# Reading the interface of a minibinder against a DUF3052 protein

A valine on one helix of the target, a DUF3052 domain-containing protein from Bacteroidota, is the meeting point for two helices of a 74-residue minibinder. Around it lie other nonpolar side chains, loop backbone and a polar rim.

Target sequence: MIDPLFKKLAFKNQAEVLVLGAPESFQLALKKLPEETQVISSLNQVNQIGYALVFVTQKAEIQVFAEACRDKIAGDTILWMCYPKGSSKKYSCDFNRDQGWEPMGEIGFEPVSMVAIDEDWSALRFRNVHFIKTLKRNPDHIMSKEGKARMQ

Starting binder sequence: MSIRELMRMLRRLYRRVKAHPEFPSATFILEMIRWSRERLRNVRRGELPESTLAKVERLIRELQGIFEERLRRQ

The two are predicted to dock like this:
Amino acid sequence: MIDPLFKKLAFKNQAEVLVLGAPESFQLALKKLPEETQVISSLNQVNQIGYALVFVTQKAEIQVFAEACRDKIAGDTILWMCYPKGSSKKYSCDFNRDQGWEPMGEIGFEPVSMVAIDEDWSALRFRNVHFIKTLKRNPDHIMSKEGKARMQ
Amino acid sequence: MSIRELMRMLRRLYRRVKAHPEFPSATFILEMIRWSRERLRNVRRGELPESTLAKVERLIRELQGIFEERLRRQ
């Protein structure tokens, strides 16, 4: 039985979960994953990312991650970029849901959904544009070259 | 820059970040340093091209910027 949090995060019993930058408070949530699920905290330990949770608090971190993961995202990666809620008392960030994500577009990703993790963190799901059948978003919000070409 | 010089930059940044473990970005920066060191090792082993060095250098400078911005905001 998959924990409700990870069900919201589209976890489907993937064997490996990449987790970068997670706060200490998220370590308790990770214990709810099945014992056979390997939690990986280093890009060095994965060739291709199947499922990832990446916690960021600055626009520059989004840029760094996008550059670092470019060669590891060939498949239909389940990618959650997690960031502080505006209501968080512990964390702040210099971006928001709608602004600051341009580096993800440069590597071919588009945002497709958002869920709350807890009182401090939201998760924004990114998906490789090749696996998105219909781009129904406002054309001004499409970030990738391929997405923009499809919207003309 | 050479692999040796880039390793030295990463080691210096590592020590600076470890001295400030309370910073929100500390875990992320340390994880990216570890990733970068392994990429440099792979260039040394011939498993990644020499062009990787310029990419690692840019990444190190971005990580330094992330850390220094946090220091200023403290």

That valine is target V64, approached by binder helices 2 and 3. All structures and changes in binding here are computed predictions, not measurements. Mutations always refer to the binder, and each mutant is made from and compared with the reference, the best design so far.

## 1. E38->W + L63->K

Problem: E38 on helix 2 rests against target N44, and L63 on helix 3 against target V64. What do tryptophan and lysine do here?

Solution: The pair is predicted to be damaging, and the start remains the reference. No reliable bound structure emerges. Lysine may bring charge too near the valine, or tryptophan may be too bulky.

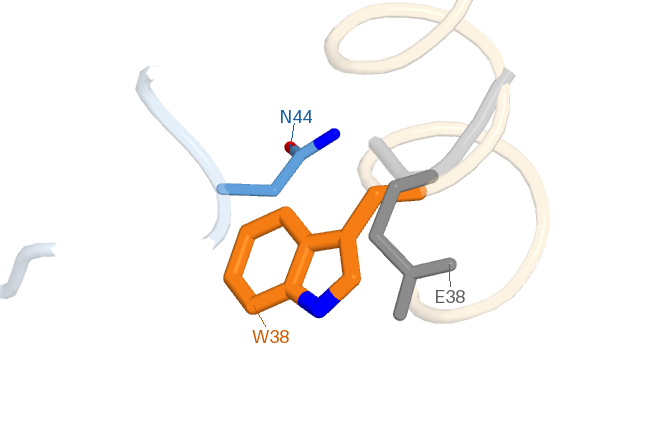
E38->W near target N44, overlaid on the reference pose, with the old side chain gray, the new one orange and target residues blue. Each close-up shows one of several predicted models, with close polar atoms joined by dashes; the discussion ignores those that don't recur across predictions.

## 2. S25->H + E31->V

Problem: On helix 2, S25 hydrogen-bonds to target Q58 and E61, while E31 touches target L20 and bonds to the G21 backbone. How do histidine and valine compare?

Solution: This mutant is predicted to be damaging and is dropped. Its placement is uncertain, but histidine may not fit the serine's space, and valine's side chain cannot hydrogen-bond.

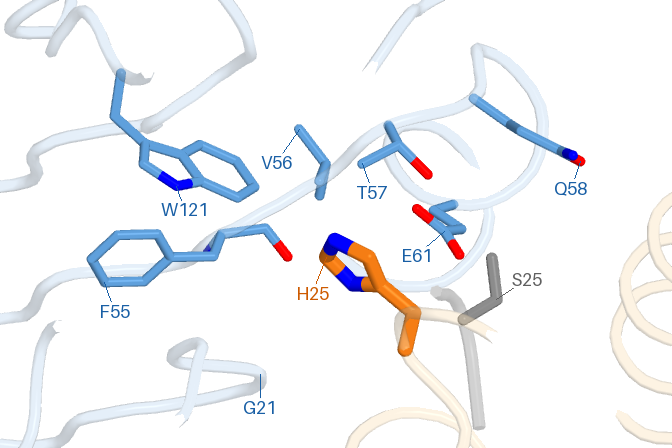
S25->H with target T57, Q58 and E61.

## 3. R34->E + E38->Q

Problem: Both helix 2 residues meet target N44, R34 through a backbone hydrogen bond and E38 through packing. What follows from reversing one charge and removing the other?

Solution: The combination is predicted to be strongly advantageous and becomes the reference. Both N44 contacts persist, and binder loop residue P24 now meets target Y91. These contacts hardly explain so large a gain. Redistributed charge may help, though neither mutation can be credited alone.

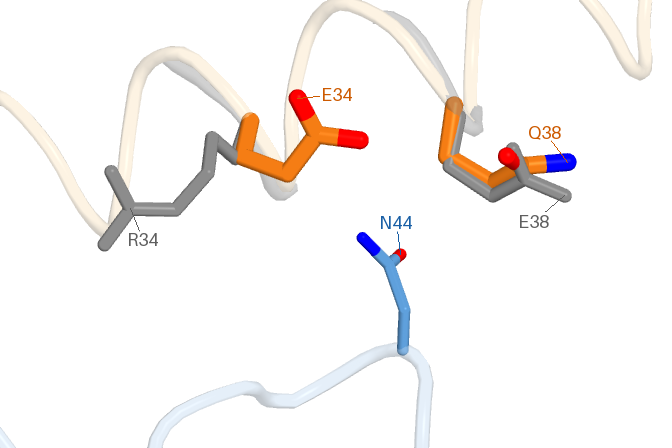
R34->E + E38->Q beside target N44.

## 4. E31->W + E34->L

Problem: E31 contacts target L20 and the G21 backbone, and the backbone of E34 bonds to target N44. What if both become hydrophobic?

Solution: The exchange is predicted to be strongly damaging, so the reference stands. With no dependable complex to inspect, one guess is that tryptophan crowds the target backbone where glutamate bonds.

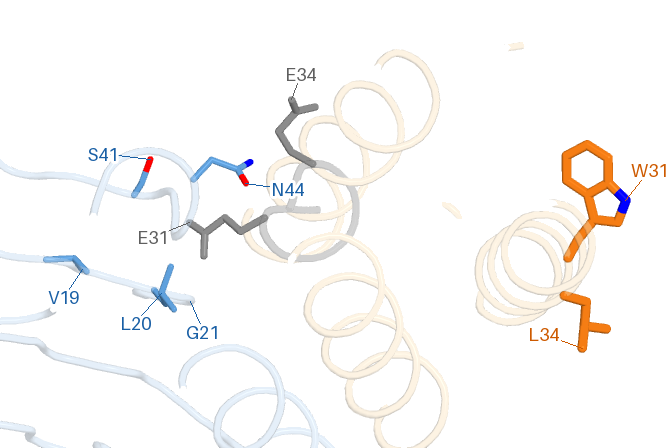
E31->W + E34->L overlaid on the reference pose, with target L20, G21 and N44.

## 5. M32->I + E69->I

Problem: M32 on helix 2 lies against target V64, and E69 on helix 3 against target Q58. How does isoleucine fare at both?

Solution: Predicted to be strongly damaging, this mutant is set aside. Its docking is unresolved. Branched isoleucine may lack methionine's flexible reach, and it offers Q58 no polar partner.

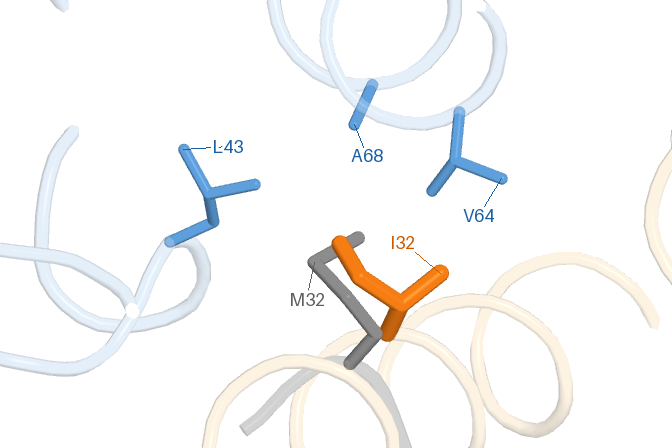
M32->I with target L43, V64 and A68.

## 6. M32->R + Q38->I

Problem: M32 touches target V64, and Q38 touches target N44. What happens when the first turns charged and the second nonpolar?

Solution: Together they are predicted to be strongly damaging, and neither is kept. The binder finds no convincing placement, perhaps because burying arginine against a nonpolar patch costs too much.

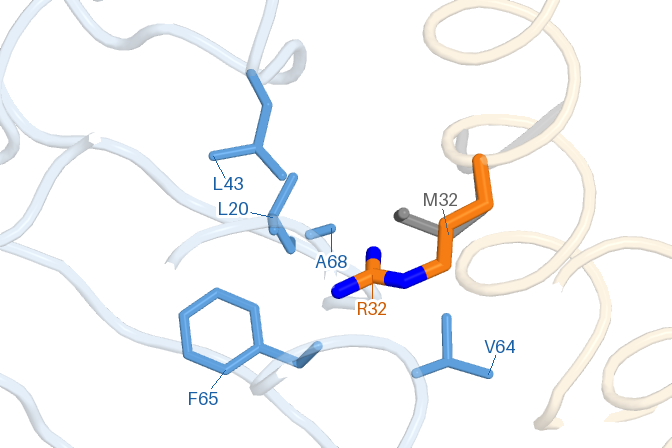
M32->R overlaid on the reference pose, with target L20, V64 and F65.

## 7. E31->Q

Problem: E31 lies against target L20 and bonds to the G21 backbone. What does a neutral amide of similar size change?

Solution: The mutation is predicted to be advantageous and enters the reference. Q31 keeps both contacts and adds a hydrogen bond to the target V19 backbone. Binder R70 gains packing with target Q58, while binder E34 loses its N44 bond and L63 its V64 contact. Glutamine both donates and accepts hydrogen bonds, which probably suits exposed backbone better than a carboxylate does.

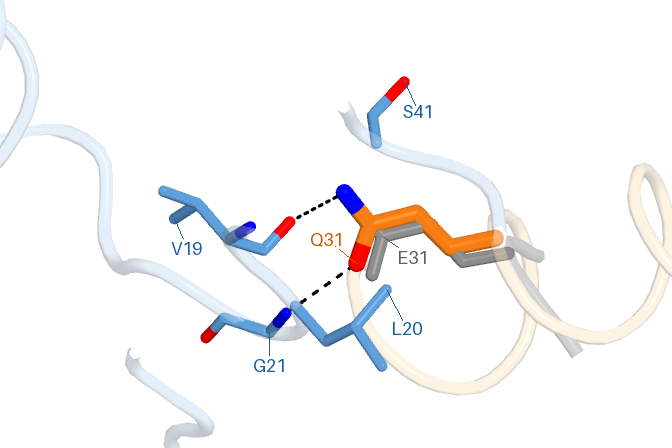
E31->Q with target V19, L20, G21 and S41.

## 8. Q31->R + R73->Y

Problem: Q31 bonds to the backbone of target V19 and G21, while R73 on helix 3 only grazes target S92 and D94. How do arginine and tyrosine perform?

Solution: They are predicted to be strongly damaging, and the reference holds. No trustworthy arrangement results. Arginine may be too long for glutamine's backbone bonds, although the tyrosine could also contribute.

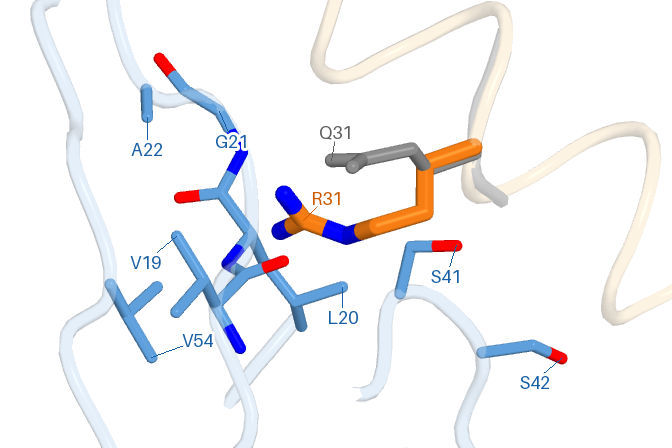
Q31->R overlaid on the reference pose, with target V19, L20, G21 and S41.

## 9. I66->H + R70->T

Problem: On helix 3, I66 covers target A60 and E61 and bonds through its backbone to target Q58. R70 bonds to target T57 and touches Q58. What do histidine and threonine bring?

Solution: This pair is predicted to be strongly damaging and is discarded. H66 contacts Q58, A60 and E61 and hydrogen-bonds to E61, but T70 makes no lasting contact. Elsewhere, binder S25 trades target Q58 for T57, W35 bonds to target N44 and L63 regains V64, while P24 loses target Y91 and Q31 its V19 bond. Threonine is probably too short to replace arginine, and the new bonds apparently fail to offset the losses.

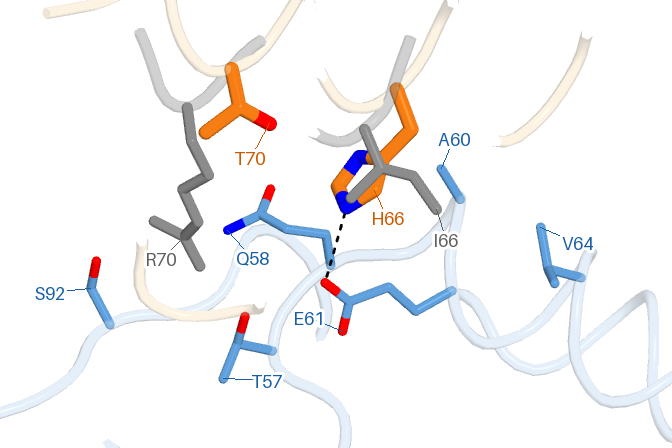
I66->H + R70->T with target T57, Q58, A60 and E61.

## 10. F28->I + R70->K

Problem: F28 on helix 2 nestles against target E61, V64 and F65, and R70 bonds to target T57. What if each keeps its broad chemistry but changes shape?

Solution: The result is predicted to be strongly damaging, leaving the reference in place. The binding geometry is unclear. Isoleucine may underfill the ring's space, and lysine may not reproduce arginine's hydrogen bonding.

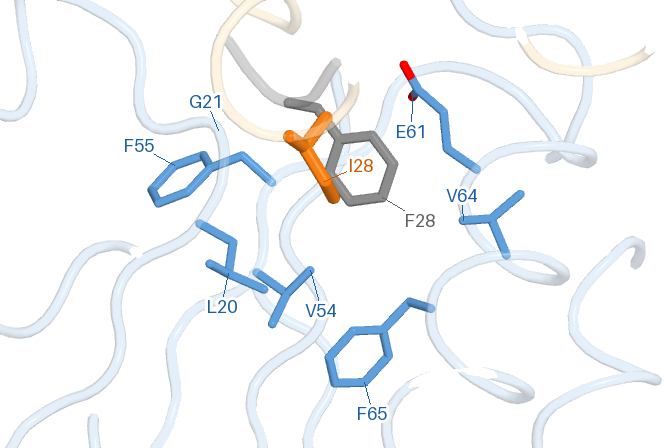
F28->I with target E61, V64 and F65.

## 11. Q31->F

Problem: Q31 combines packing against target L20 with bonds to the neighbouring backbone. How does an aromatic ring serve?

Solution: Alone, this mutation is predicted to be strongly damaging, and Q31 stays. No credible complex is modelled. Phenylalanine is bulkier and has no polar group, so it likely covers backbone groups without satisfying them.

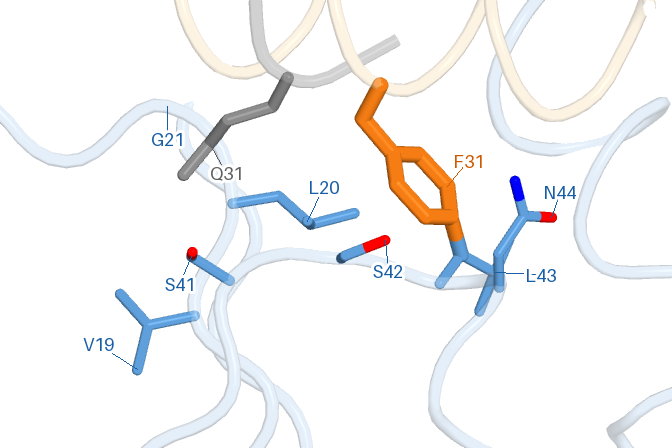
Q31->F with target V19, L20, G21 and S41.

## 12. F28->Y + M32->D

Problem: F28 and M32 both press against target V64. What comes of adding a hydroxyl to one and making the other acidic?

Solution: The mutant is predicted to be strongly damaging and goes no further. It cannot be positioned with confidence. A short, charged aspartate seems ill suited to the nonpolar patch, but its effect is not separated from the tyrosine's.

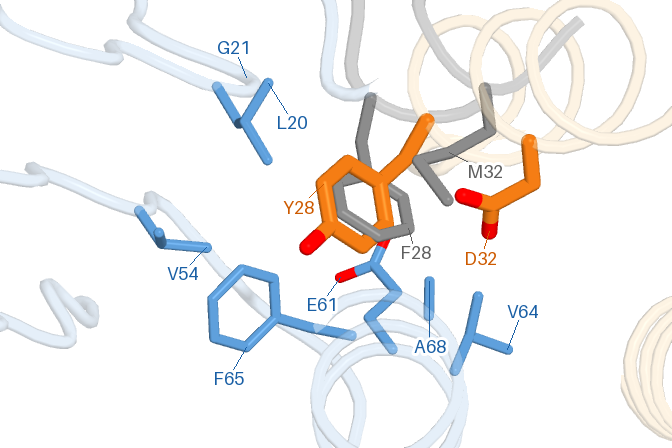
F28->Y + M32->D with target L20, E61, V64 and F65.

## 13. W35->F + Q38->E

Problem: W35 on helix 2 spans target L43, N44 and A68, and Q38 also meets N44. What do a smaller ring and a restored glutamate do?

Solution: They are predicted to be tolerated, with essentially no change, and the reference is retained. F35 keeps the same partners and adds a backbone hydrogen bond to N44, which E38 still touches. Binder L63 regains target V64, and I66 loses its bond to target Q58. A smaller aromatic appears sufficient in this pairing.

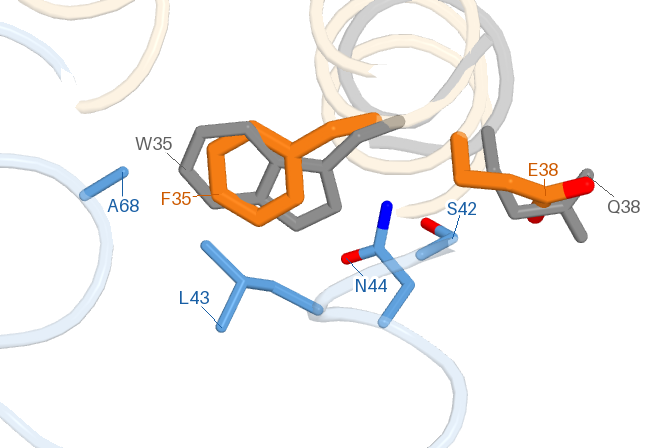
W35->F + Q38->E with target L43, N44 and A68.

## 14. Q31->A + R73->Y

Problem: Q31 reaches target V19, L20 and G21, whereas R73 skims target S92 and D94. What is the effect of alanine and tyrosine?

Solution: Their joint effect is predicted to be strongly damaging, and both are left behind. A31 merely brushes target L20 and S41, and Y73 has no stable partner, although binder E34 and L63 recover their contacts with target N44 and V64. Losing glutamine's backbone bonds is the likely cause, but Y73 is not tested alone.

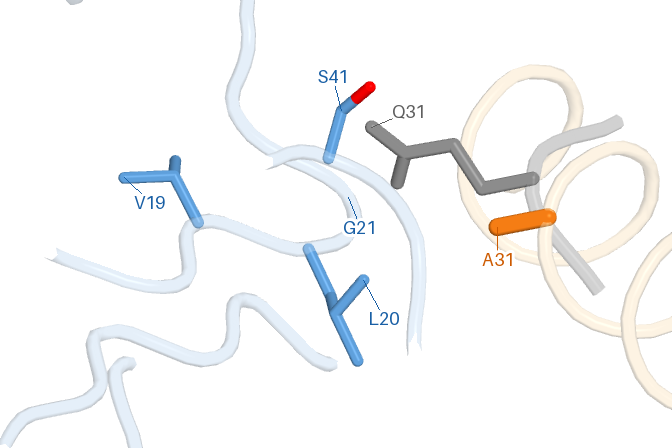
Q31->A with target V19, L20, G21 and S41.

## 15. F28->Y + R58->V

Problem: F28 sits against target E61, V64 and F65, and R58 on helix 3 has only slight contact with target E67. How do tyrosine and valine fare?

Solution: This combination is predicted to be damaging and is not adopted. Y28 touches target G21, E61 and V64 and bonds to the backbone of E61 and F65. V58 holds no steady contact, and binder R70 loses its packing with target Q58. The hydroxyl may cost more to bury than its bonds repay, or arginine's attraction to E67 may be missed.

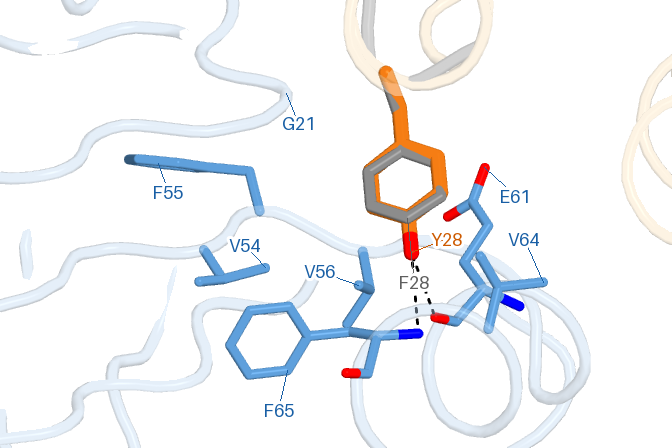
F28->Y with target G21, E61, V64 and F65.

## 16. E34->S + L59->R

Problem: E34 on helix 2 now scarcely reaches target N44, while L59 on helix 3 leans on target V64. What happens with serine and arginine?

Solution: The pair is predicted to be advantageous and becomes the reference. S34 remains at the fringe of N44, and R59 only brushes target V64 and A68. Binder L63 returns to V64, while R70 loses its packing with target Q58. The contacts do not explain the gain. A more positive binder may suit nearby acidic target residues such as E67.

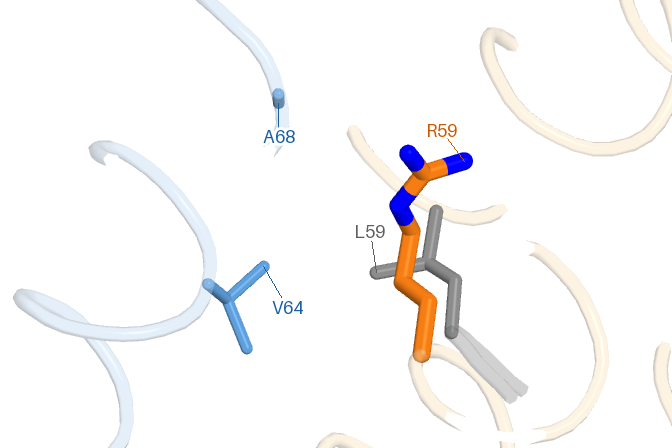
L59->R with target V64 and A68.

## What the target asks of a binder

The best design overall is mutant 16, which differs from the start by E31->Q + R34->S + E38->Q + L59->R. Together these are predicted to be strongly advantageous.

Final binder sequence: MSIRELMRMLRRLYRRVKAHPEFPSATFILQMISWSRQRLRNVRRGELPESTLAKVERRIRELQGIFEERLRRQ

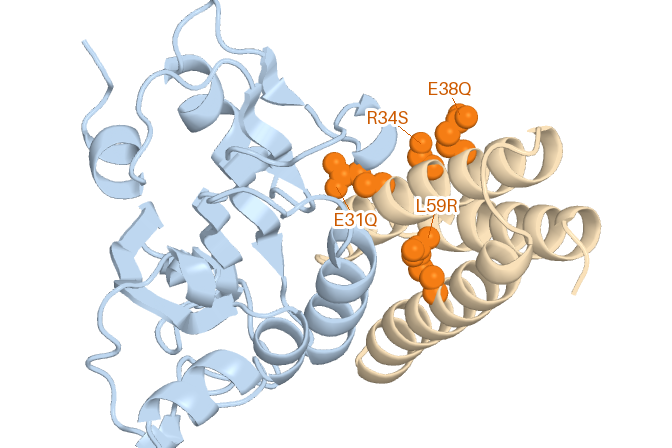
The final complex, with the target pale blue, the binder pale orange and side chains that differ from the start as orange spheres.

The predictions favor a nonpolar core on binder helix 2: phenylalanine at 28 against target V64 and F65, methionine at 32 against L20 and V64, and an aromatic at 35 over L43 and A68. Beside it, they favor glutamine at 31, which in the final model bonds to the backbone of target G21 and S41. This preference is the best supported, because single mutations test it.

Along the polar rim, the favored designs retain binder S25, I66 and R70 facing target T57 to E61, with L63 near V64. They also carry small polar S34, neutral Q38 and positive R59, though all of this evidence comes from paired mutations.

The predictions argue against bulky or nonpolar residues at 31, charge at 32 or 63, reshaping the ring at 28 and shortening R70. They also caution against judging a design by added hydrogen bonds alone.